# Side-chain replacements in an antibody Fv against a Clostridium XkdX family protein

The target is an XkdX family protein from Clostridium: MTKILENLINNKYYSTKEEVEQKLNVFFAFNVLTQEEYTKLMQLVEEKYKESVVEDNKQEEATA

The starting Fv, numbered sequentially along each chain, is: VH: EVQLVQSGAEVKKPGESLKISCKGSGYNFTDYLIGWVRQMPGKGLEWMGIIYILDNLIRYSPSFQGQVTISADKSITTAYLQWSSLKASDTAMYYCARIDVEKDGLAFDLWGQGTLVTVSS VL: DIVMTQTPLSSPVTLGQPASISCRSSQSLVSLFGYTYLSWLQQRPGQPPRLLIYEASDRFSGVPDRFSGSGAGTDFTLKISRVEAEDVGVYYCMQTIELPYTFGGGTKVEIK

The predicted pose of the binder on its target:
């Protein structure tokens, strides 16, 4: 899970910080992530979602 | 067996719409991302975009942003690539491929057979 | 965008001899967690690509051990220890560390 989560955060797949934090919190609560992994990923979220870079025009879930 | 099966070859005229499909079977579809790759005749591979199936997160290559739409229907384990108005320059082979969220180091570990799209007047 | 540069463009090889393909990335492919997001694909004539190597050096299931990958950071190599007739095709490196994901330009392996 850490490989994919790192990639999704790094590349800002999630449109909001809250979305990704909620995902990480659930995975930590269910022991999918260790405390060390959770802490590193949360630090990455803070770094990536704090930056003043051009934000992509992402939509929350799209209907098919 | 584990496979991605794409829709059949298409012959179209400029300005027509098209939606091609990629059906996954033999595995848990939501455990993967599905990417789309273009190969123009005699040329290399170009990444077009990708969908994370579980969370319905879609990202495009800048070269294809606004040119195509990627979507999926989890209930029939199918991803789609579509154009609203085809151009002759869209003539190419189109592949879908998957990335495992838990294994294989974020590599495209399974590829569809390809869909040849020919756009000519 | 991360540029992936492959050399040579074409590699004619005598049957049973080794082949070596180079791939260079414009940026490091090593993540914060120490994973290397470099893969090698093979495309035989008239077929879709297939995965050979992931994480620079790990052979994918069912890939013969004559295929090996090496390298780290920005410089990577795919080696075929003894080229067989079925190894004819185009080989691509690919990075999946940063969007847009990008491929190398391809290396054609042929029997001469």
């Amino acid at each position: 899970m850490t490989k994919i989560l790192e990639n999704l955060i790094n590349n800002k797949y999630y449109s909001t910080k809250e979305e990704v934090e909620q995902k990480l919190n659930v995975f930590f609560a269910f022991n999918v992530l260790t405390q060390e992994e959770y802490t590193k990923l949360m630090q990455l979220v803070e770094e990536k979602y704090k930056e003043s870079v051009v934000e992509d025009n992402k939509q929350e879930e799209a209907t098919a | 067996e584990v496979q991605l099966v794409q829709s059949g070859a298409e012959v179209k005229k400029p300005g027509e719409s098209l939606k091609i499909s990629c059906k996954g079977s033999g595995y848990n579809f939501t455990d993967y991302l599905i990417g789309w790759v273009r190969q123009m005749p005699g040329k290399g591979l170009e990444w077009m975009g990708i969908i994370y199936i579980l969370d319905n997160l879609i990202r495009y290559s800048p070269s294809f942003q606004g040119q195509v739409t990627i979507s999926a229907d989890k209930s029939i384990t199918t991803a789609y690539l579509q154009w609203s108005s085809l151009k002759a320059s869209d003539t190419a082979m189109y592949y879908c491929a998957r990335i495992d969220v838990e294994k294989d180091g974020l590599a495209f570990d399974l590829w569809g057979q390809g869909t040849l799209v020919t756009v000519s007047s | 965008d991360i540029v992936m540069t492959q050399t040579p463009l074409s590699s004619p090889v005598t049957l049973g001899q080794p082949a070596s393909i180079s791939c260079r990335s414009s940026q490091s492919l090593v993540s914060l967690f120490g994973y290397t997001y470099l893969s090698w694909l093979q495309q035989r004539p008239g077929q879709p690509p297939r995965l050979l190597i992931y994480e620079a050096s790990d052979r994918f299931s069912g890939v013969p051990d004559r295929f090996s990958g090496s390298g780290a950071g920005t410089d990577f190599t795919l080696k075929i220890s003894r080229v067989e007739a079925e190894d004819v095709g185009v080989y691509y490196c690919m990075q999946t560390i940063e969007l847009p994901y990008t491929f190398g330009g391809g290396t054609k392996v042929e029997i001469k």

Every structure and outcome here is computed, so statements about binding describe the quality of a predicted interface and rest on no experiment.

## Heavy L54V + heavy L106K

This mutant is expected to reduce affinity sharply, and the starting design remains the parent. Heavy Leu106, in CDR-H3, lies against Lys3, Ile4 and Asn7 on the target's N-terminal helix, whereas heavy Leu54, in CDR-H2, only grazes target Lys23. The mutant cannot be placed reliably on the target. I suspect the lysine, which would put a positive charge beside target Lys3 and take hydrophobic cover from Ile4, but the pair does not isolate it.

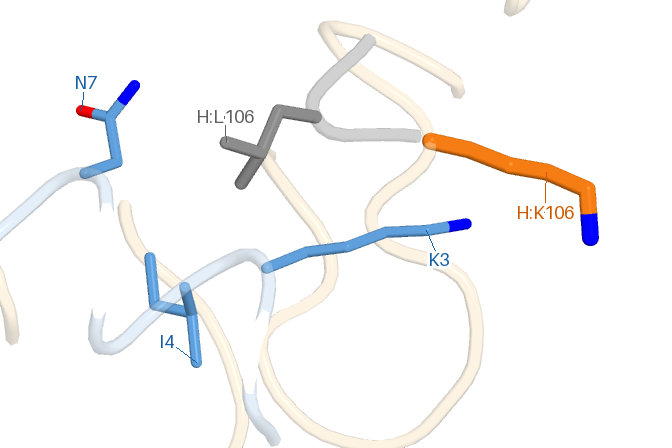
Heavy L106K laid onto the parent's pose, with the old side chain gray, the new one orange, and target Lys3, Ile4 and Asn7 blue. Dashes in these pictures mark polar contacts in a single prediction; some don't hold up in repeat predictions, and the text doesn't count them.

## Heavy Y52R + light I97V

The modelled interface deteriorates badly, so neither replacement is kept. In the parent, heavy Tyr52 of CDR-H2 rests on target Leu8, and light Ile97 of CDR-L3 hydrogen-bonds through its backbone to target Asn11. No dependable binding mode emerges for the mutant. Valine should be able to make the same backbone bond, so the likelier trouble is a charged arginine facing a leucine.

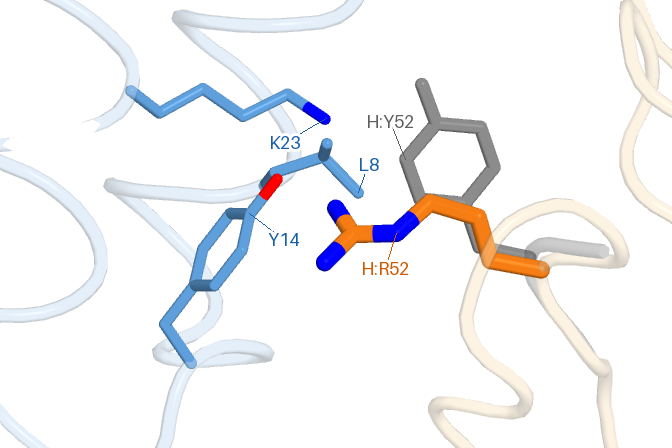
Heavy Y52R superposed on the parent's pose, near target Leu8, Tyr14 and Lys23.

## Light S31Y + light Y35D

Together these CDR-L1 replacements are expected to reduce affinity greatly, and the parent stands. Light Ser31 hydrogen-bonds to target Glu6, and light Tyr35 lies along target Lys3. With no trustworthy pose for the mutant, I can only infer the cause: tyrosine may be too large for the serine's place, and aspartate, although opposite in charge to lysine, offers no broad surface for its aliphatic stem.

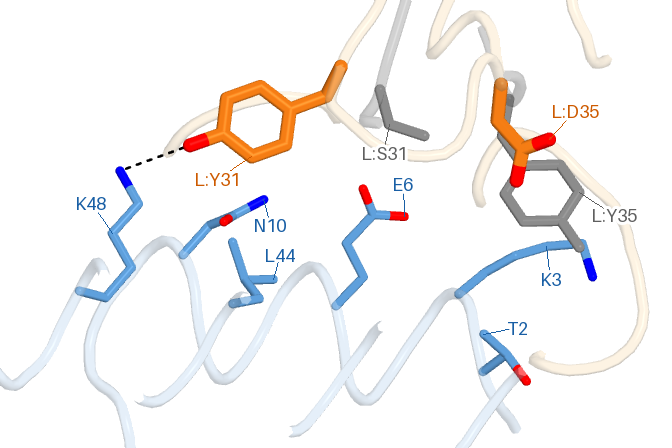
Light S31Y + light Y35D with target Thr2, Lys3, Glu6, Asn10, Leu44 and Lys48.

## Heavy Y52V + heavy E102V

With this pair the modelled interface deteriorates severely, and the mutant is set aside. The parent uses heavy Tyr52 to cover target Leu8 and heavy Glu102, in CDR-H3, to contact target Met1. The mutant has no well-defined position on the target. Valine is hydrophobic but may be too short to stand in for the ring, though the loss of the glutamate could also contribute.

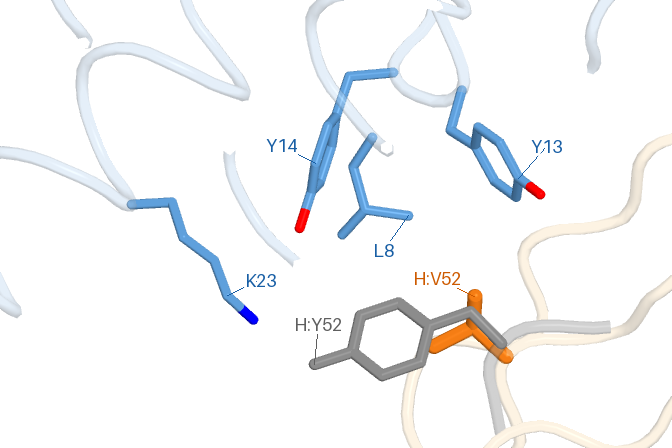
Heavy Y52V laid onto the parent's pose, beside target Leu8, Tyr13, Tyr14 and Lys23.

## Light Y35Q

This single replacement is expected to reduce affinity by a wide margin and is not kept. Exchanging the ring that lies against target Lys3 is enough to leave the whole docking uncertain. Glutamine has reasonable length but is polar and flexible, which suggests that the site needs a flat aromatic face alongside the lysine.

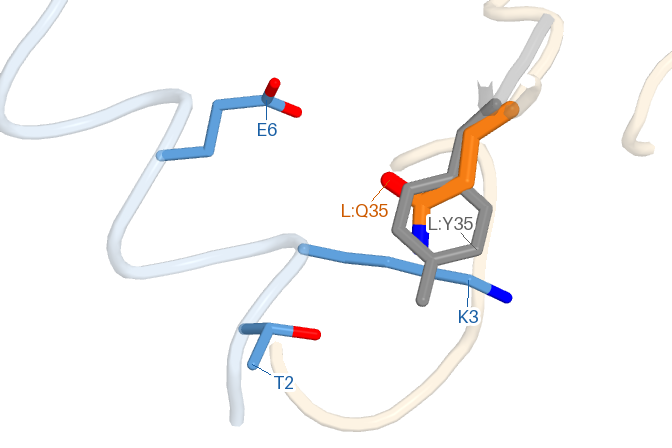
Light Y35Q overlaid on the parent's pose, with target Thr2, Lys3 and Glu6.

## Light L32D + light T96N

The modelled interface improves, and this mutant becomes the parent. Light Asp32 keeps the leucine's backbone hydrogen bond to target Glu6 and adds a salt bridge to target Lys48, although it also comes near the like charge of target Glu47. Light Asn96 bonds through its backbone to target Asn7, just as threonine did. New packing appears between heavy Leu33 and target Tyr13, light Phe33 and target Leu44, and light Tyr37 and target Asn7. The salt bridge is an attractive explanation, but the replacements arrive together.

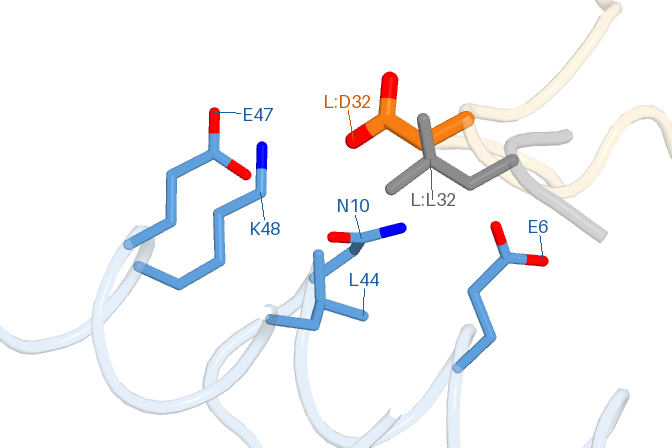
Light L32D among target Glu6, Asn10, Leu44, Glu47 and Lys48.

## Light I97N

Predicted affinity is essentially unchanged, so the parent keeps its isoleucine. Either residue bonds to target Asn11 through the main chain, which probably explains the tolerance. Elsewhere, light Asp32 gains contact with target Leu44, while heavy Leu33, heavy Leu106 and light Tyr37 ease away from target Tyr13, Lys3 and Asn7, respectively.

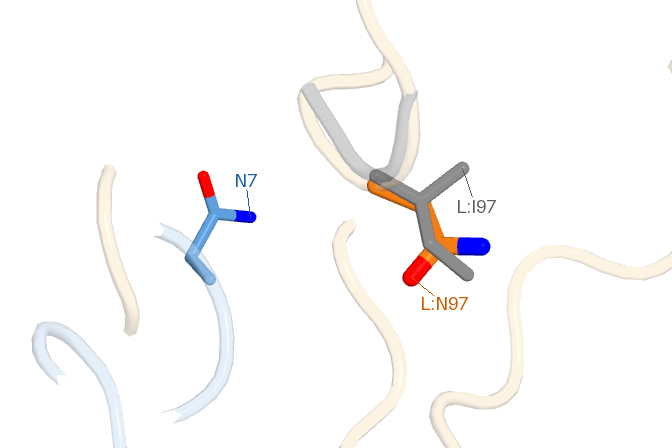
Light I97N beside target Asn7.

## Light Y37K

Lysine here is expected to reduce affinity steeply, and the parent is retained. Light Tyr37, in CDR-L1, hydrogen-bonds to the backbone of target Lys3 and to target Glu6, while leaning on target Asn7. One might imagine lysine pairing with that glutamate, yet no reliable complex is predicted. The site probably depends on a hydroxyl held in place by a rigid ring.

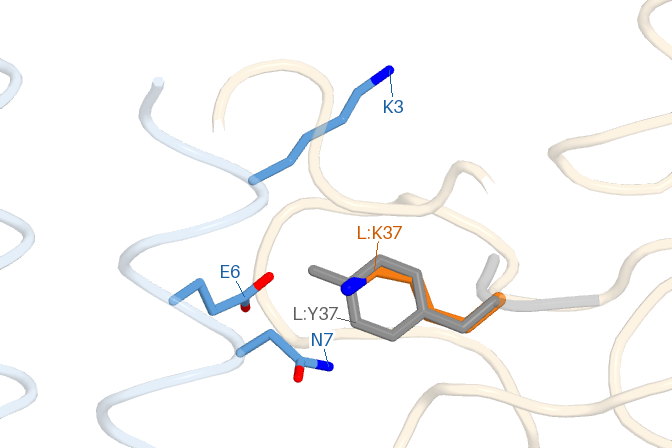
Light Y37K superposed on the parent's pose, with target Lys3, Glu6 and Asn7.

## Heavy D55F + light L99M

The modelled interface deteriorates markedly, and both replacements are dropped. Heavy Asp55 sits against target Tyr14, hydrogen-bonds to it and forms a salt bridge with target Lys23. Light Leu99 contacts target Asn11 and Tyr13, with a backbone bond to the former. The mutant's placement is too uncertain to read. Phenylalanine cannot supply the aspartate's polar interactions, which seems more serious than the fairly conservative move to methionine, though neither is tested alone.

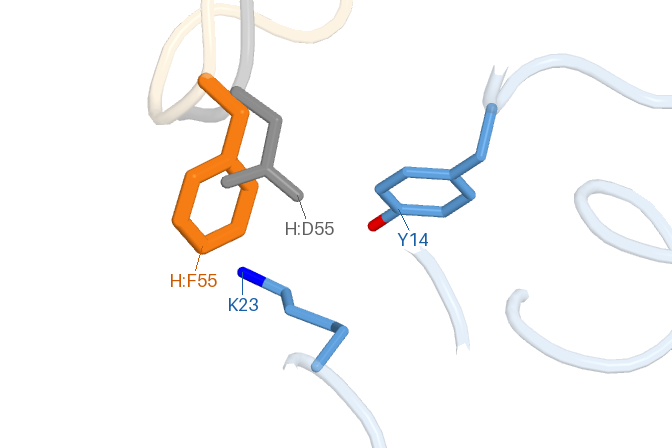
Heavy D55F laid onto the parent's pose, next to target Tyr14 and Lys23.

## Heavy R59L + light Y101F

A large reduction in affinity is expected, leaving the parent as it is. Heavy Arg59 hydrogen-bonds to the backbone of target Asn11 and Lys12 and lies against target Tyr13. Light Tyr101 hydrogen-bonds to target Asn7 and Tyr13. Both replacements remove side-chain hydrogen-bonding groups, and the mutant finds no convincing pose. Hydrophobic bulk is apparently a poor substitute in at least one of these positions.

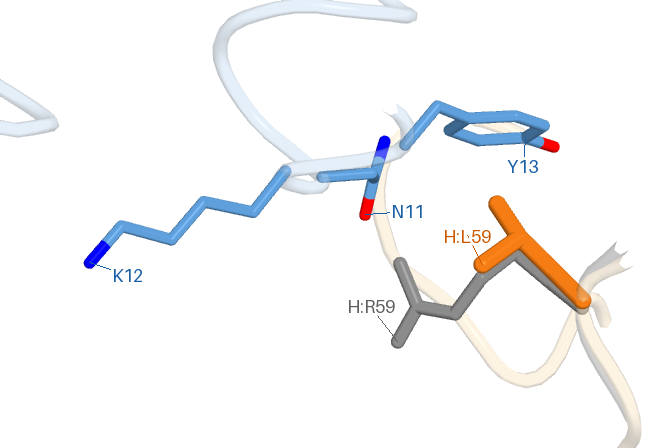
Heavy R59L overlaid on the parent's pose, with target Asn11, Lys12 and Tyr13.

## Light E98K

Reversing this charge leaves the modelled interface about as it was, and the replacement is not adopted. Glutamate and lysine alike only brush target Asn11, so this CDR-L3 side chain seems to contribute little.

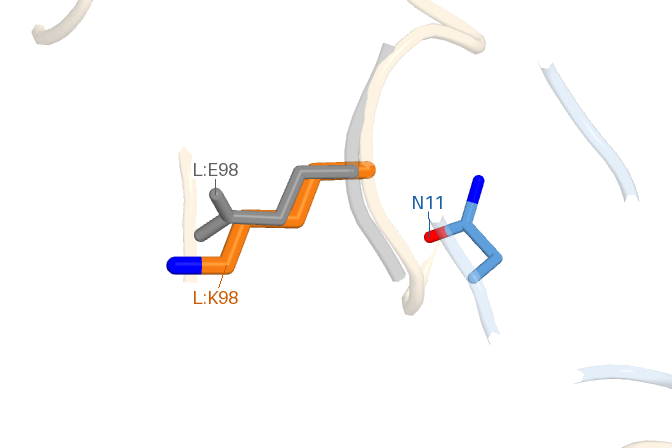
Light E98K near target Asn11.

## Heavy G105L

This replacement is expected to enhance affinity greatly, and the mutant takes over as parent. Heavy Gly105 has no consistent contact with the target, and the leucine merely skims target Ile4, so direct contact does not explain the gain.

The surroundings do shift. Heavy Tyr52 gains a hydrogen bond to target Lys23, and light Tyr37 trades its bond to the backbone of target Lys3 for packing against that residue. Heavy Leu33 loses target Ile4, heavy Leu106 loses target Lys3, and light Asp32 approaches the like charge of target Glu6. Replacing a flexible glycine may steady CDR-H3, but that is conjecture.

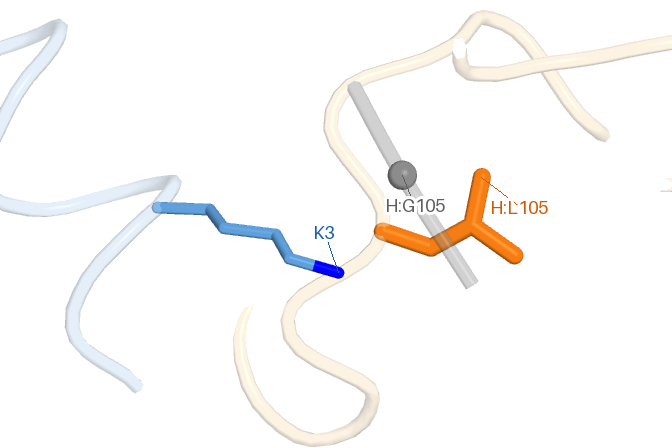
Heavy G105L with target Lys3.

## Light N96T + light I97N

The modelled interface improves with this pair, which is carried forward and restores the starting threonine at light 96. The backbone bonds are the same before and after: light 96 to target Asn7, and light 97 to target Asn7 and Asn11. The contacts therefore offer no explanation. Light I97N was neutral in an earlier parent, but the background has since changed, so I cannot assign the gain to either replacement.

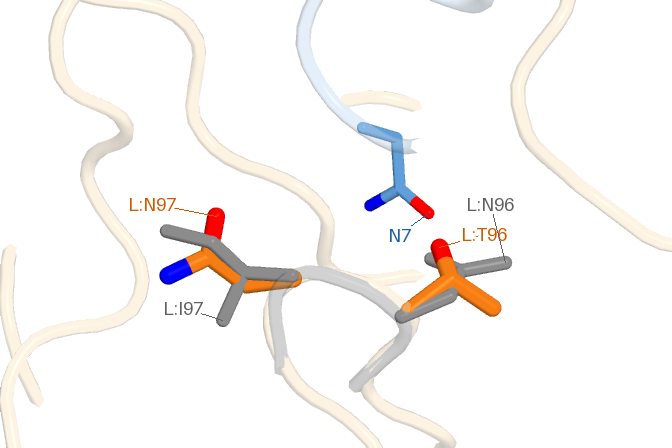
Light N96T + light I97N beside target Asn7.

## Heavy L106A + light Y35S

Shortening these side chains is expected to reduce affinity substantially, and the parent stays. Heavy Leu106 covers target Ile4 and Asn7, but alanine hardly reaches Ile4. Light Tyr35 lies along target Lys3, but serine makes only glancing contact with Lys3 and Glu6.

Light Glu55 also loses its packing against target Lys3, light Asn97 loses its backbone bond to target Asn7, and light Asp32 nears target Glu47, although light Tyr37 regains its bond to the target Lys3 backbone. Lost cover over the helix is the plausible cause, in keeping with light Y35Q.

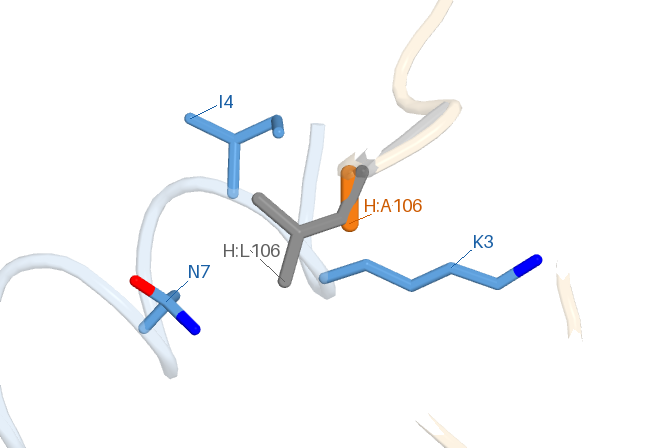
Heavy L106A facing target Lys3, Ile4 and Asn7.

## Heavy I50V + heavy Y52R

Here the modelled interface deteriorates drastically, and the mutant is discarded. Heavy Ile50 supports target Tyr13, while heavy Tyr52 now contacts target Leu8 and Lys23 and hydrogen-bonds to the lysine. The mutant cannot be docked with any certainty. Arginine would bring a positive charge toward that lysine, and valine may leave a gap by target Tyr13. Every mutant lacking heavy Tyr52 fares poorly, though each carries a second replacement.

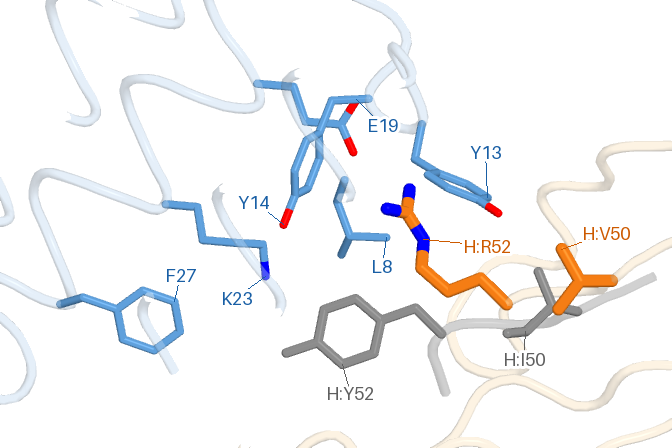
Heavy I50V + heavy Y52R with target Leu8, Tyr13, Tyr14, Glu19, Lys23 and Phe27.

## Heavy L57V + light D32N

No appreciable change in affinity is expected, so the parent is kept. Heavy Val57 contacts target Tyr13 and Tyr14 as the leucine does. Light Asn32 retains the backbone bond to target Glu6 and the contact with target Leu44, but exchanges the salt bridge to target Lys48 for a hydrogen bond to target Asn10. Heavy Ile99 picks up target Ile4, while heavy Val101 releases target Met1. The salt bridge thus appears dispensable, perhaps because other contacts compensate.

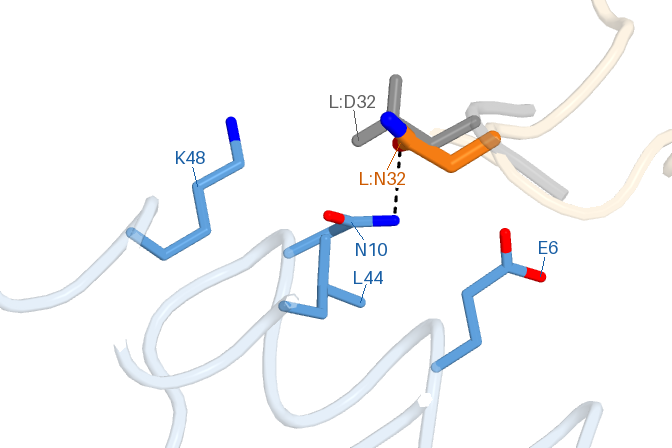
Light D32N among target Glu6, Asn10, Leu44 and Lys48.

## Light E98K in the current parent

The modelled interface holds steady in this background too, and the glutamate stays. As before, either side chain makes only marginal contact with target Asn11, consistent with a position at the rim.

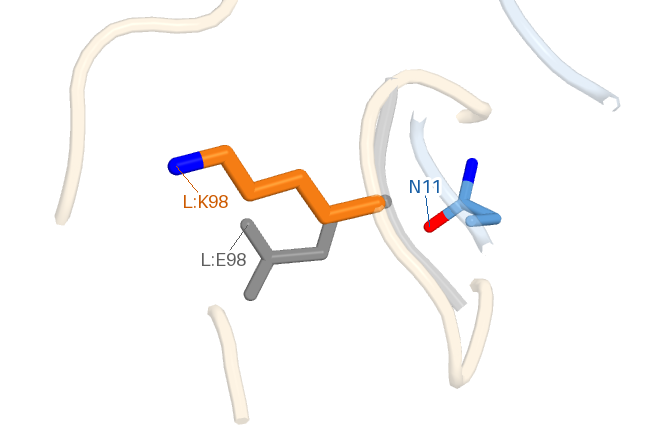
Light E98K alongside target Asn11.

## The resulting Fv and what the target wants

The best design carries heavy G105L + light L32D + light I97N. Its interface is confidently predicted, and it is expected to have much higher affinity than the start: VH: EVQLVQSGAEVKKPGESLKISCKGSGYNFTDYLIGWVRQMPGKGLEWMGIIYILDNLIRYSPSFQGQVTISADKSITTAYLQWSSLKASDTAMYYCARIDVEKDLLAFDLWGQGTLVTVSS VL: DIVMTQTPLSSPVTLGQPASISCRSSQSLVSDFGYTYLSWLQQRPGQPPRLLIYEASDRFSGVPDRFSGSGAGTDFTLKISRVEAEDVGVYYCMQTNELPYTFGGGTKVEIK

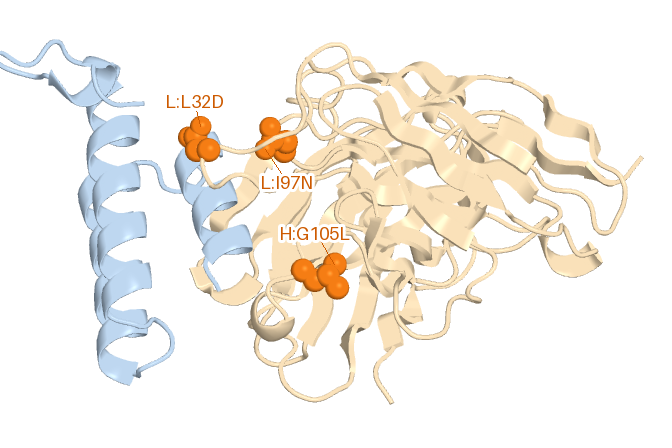
The whole final complex, with the target pale blue, the binder pale orange, and side chains that differ from the start as orange spheres.

Along the target's N-terminal helix, the predictions favor aromatic and aliphatic cover with well-placed hydrogen bonds. Light Tyr35 and Tyr37 have the clearest support, since replacing either alone is very costly. They flank target Lys3, which forms a salt bridge with light Glu55, while light Ser31 and Tyr37 bond to target Glu6. Heavy Val101 and Leu106 cover target Ile4, and in the final model heavy Asp104 bonds to the target backbone from Met1 to Ile4. Light Phe33 extends the packing to target Lys40, Leu41 and Leu44.

Around the target loop from Asn11 to Tyr14, the models favor mixed chemistry. Heavy Leu33, Ile50 and Leu57 and light Leu99 give target Tyr13 a hydrophobic surround, with heavy Arg59 and light Tyr101 supplying hydrogen bonds to the loop. Aromatic heavy Tyr52 meets target Leu8 and Lys23, and acidic heavy Asp55 engages target Tyr14 and Lys23. The evidence here comes from contacts and paired replacements, so individual contributions are less certain.

The predictions also prefer leucine to glycine at heavy 105, and they allow latitude at light 32, 96, 97 and 98, where contact is peripheral or runs largely through the backbone. They argue against shrinking the interface tyrosines or heavy Leu106, stripping polar groups from the partners of the target loop, and placing positive charges near target Lys3 or Lys23.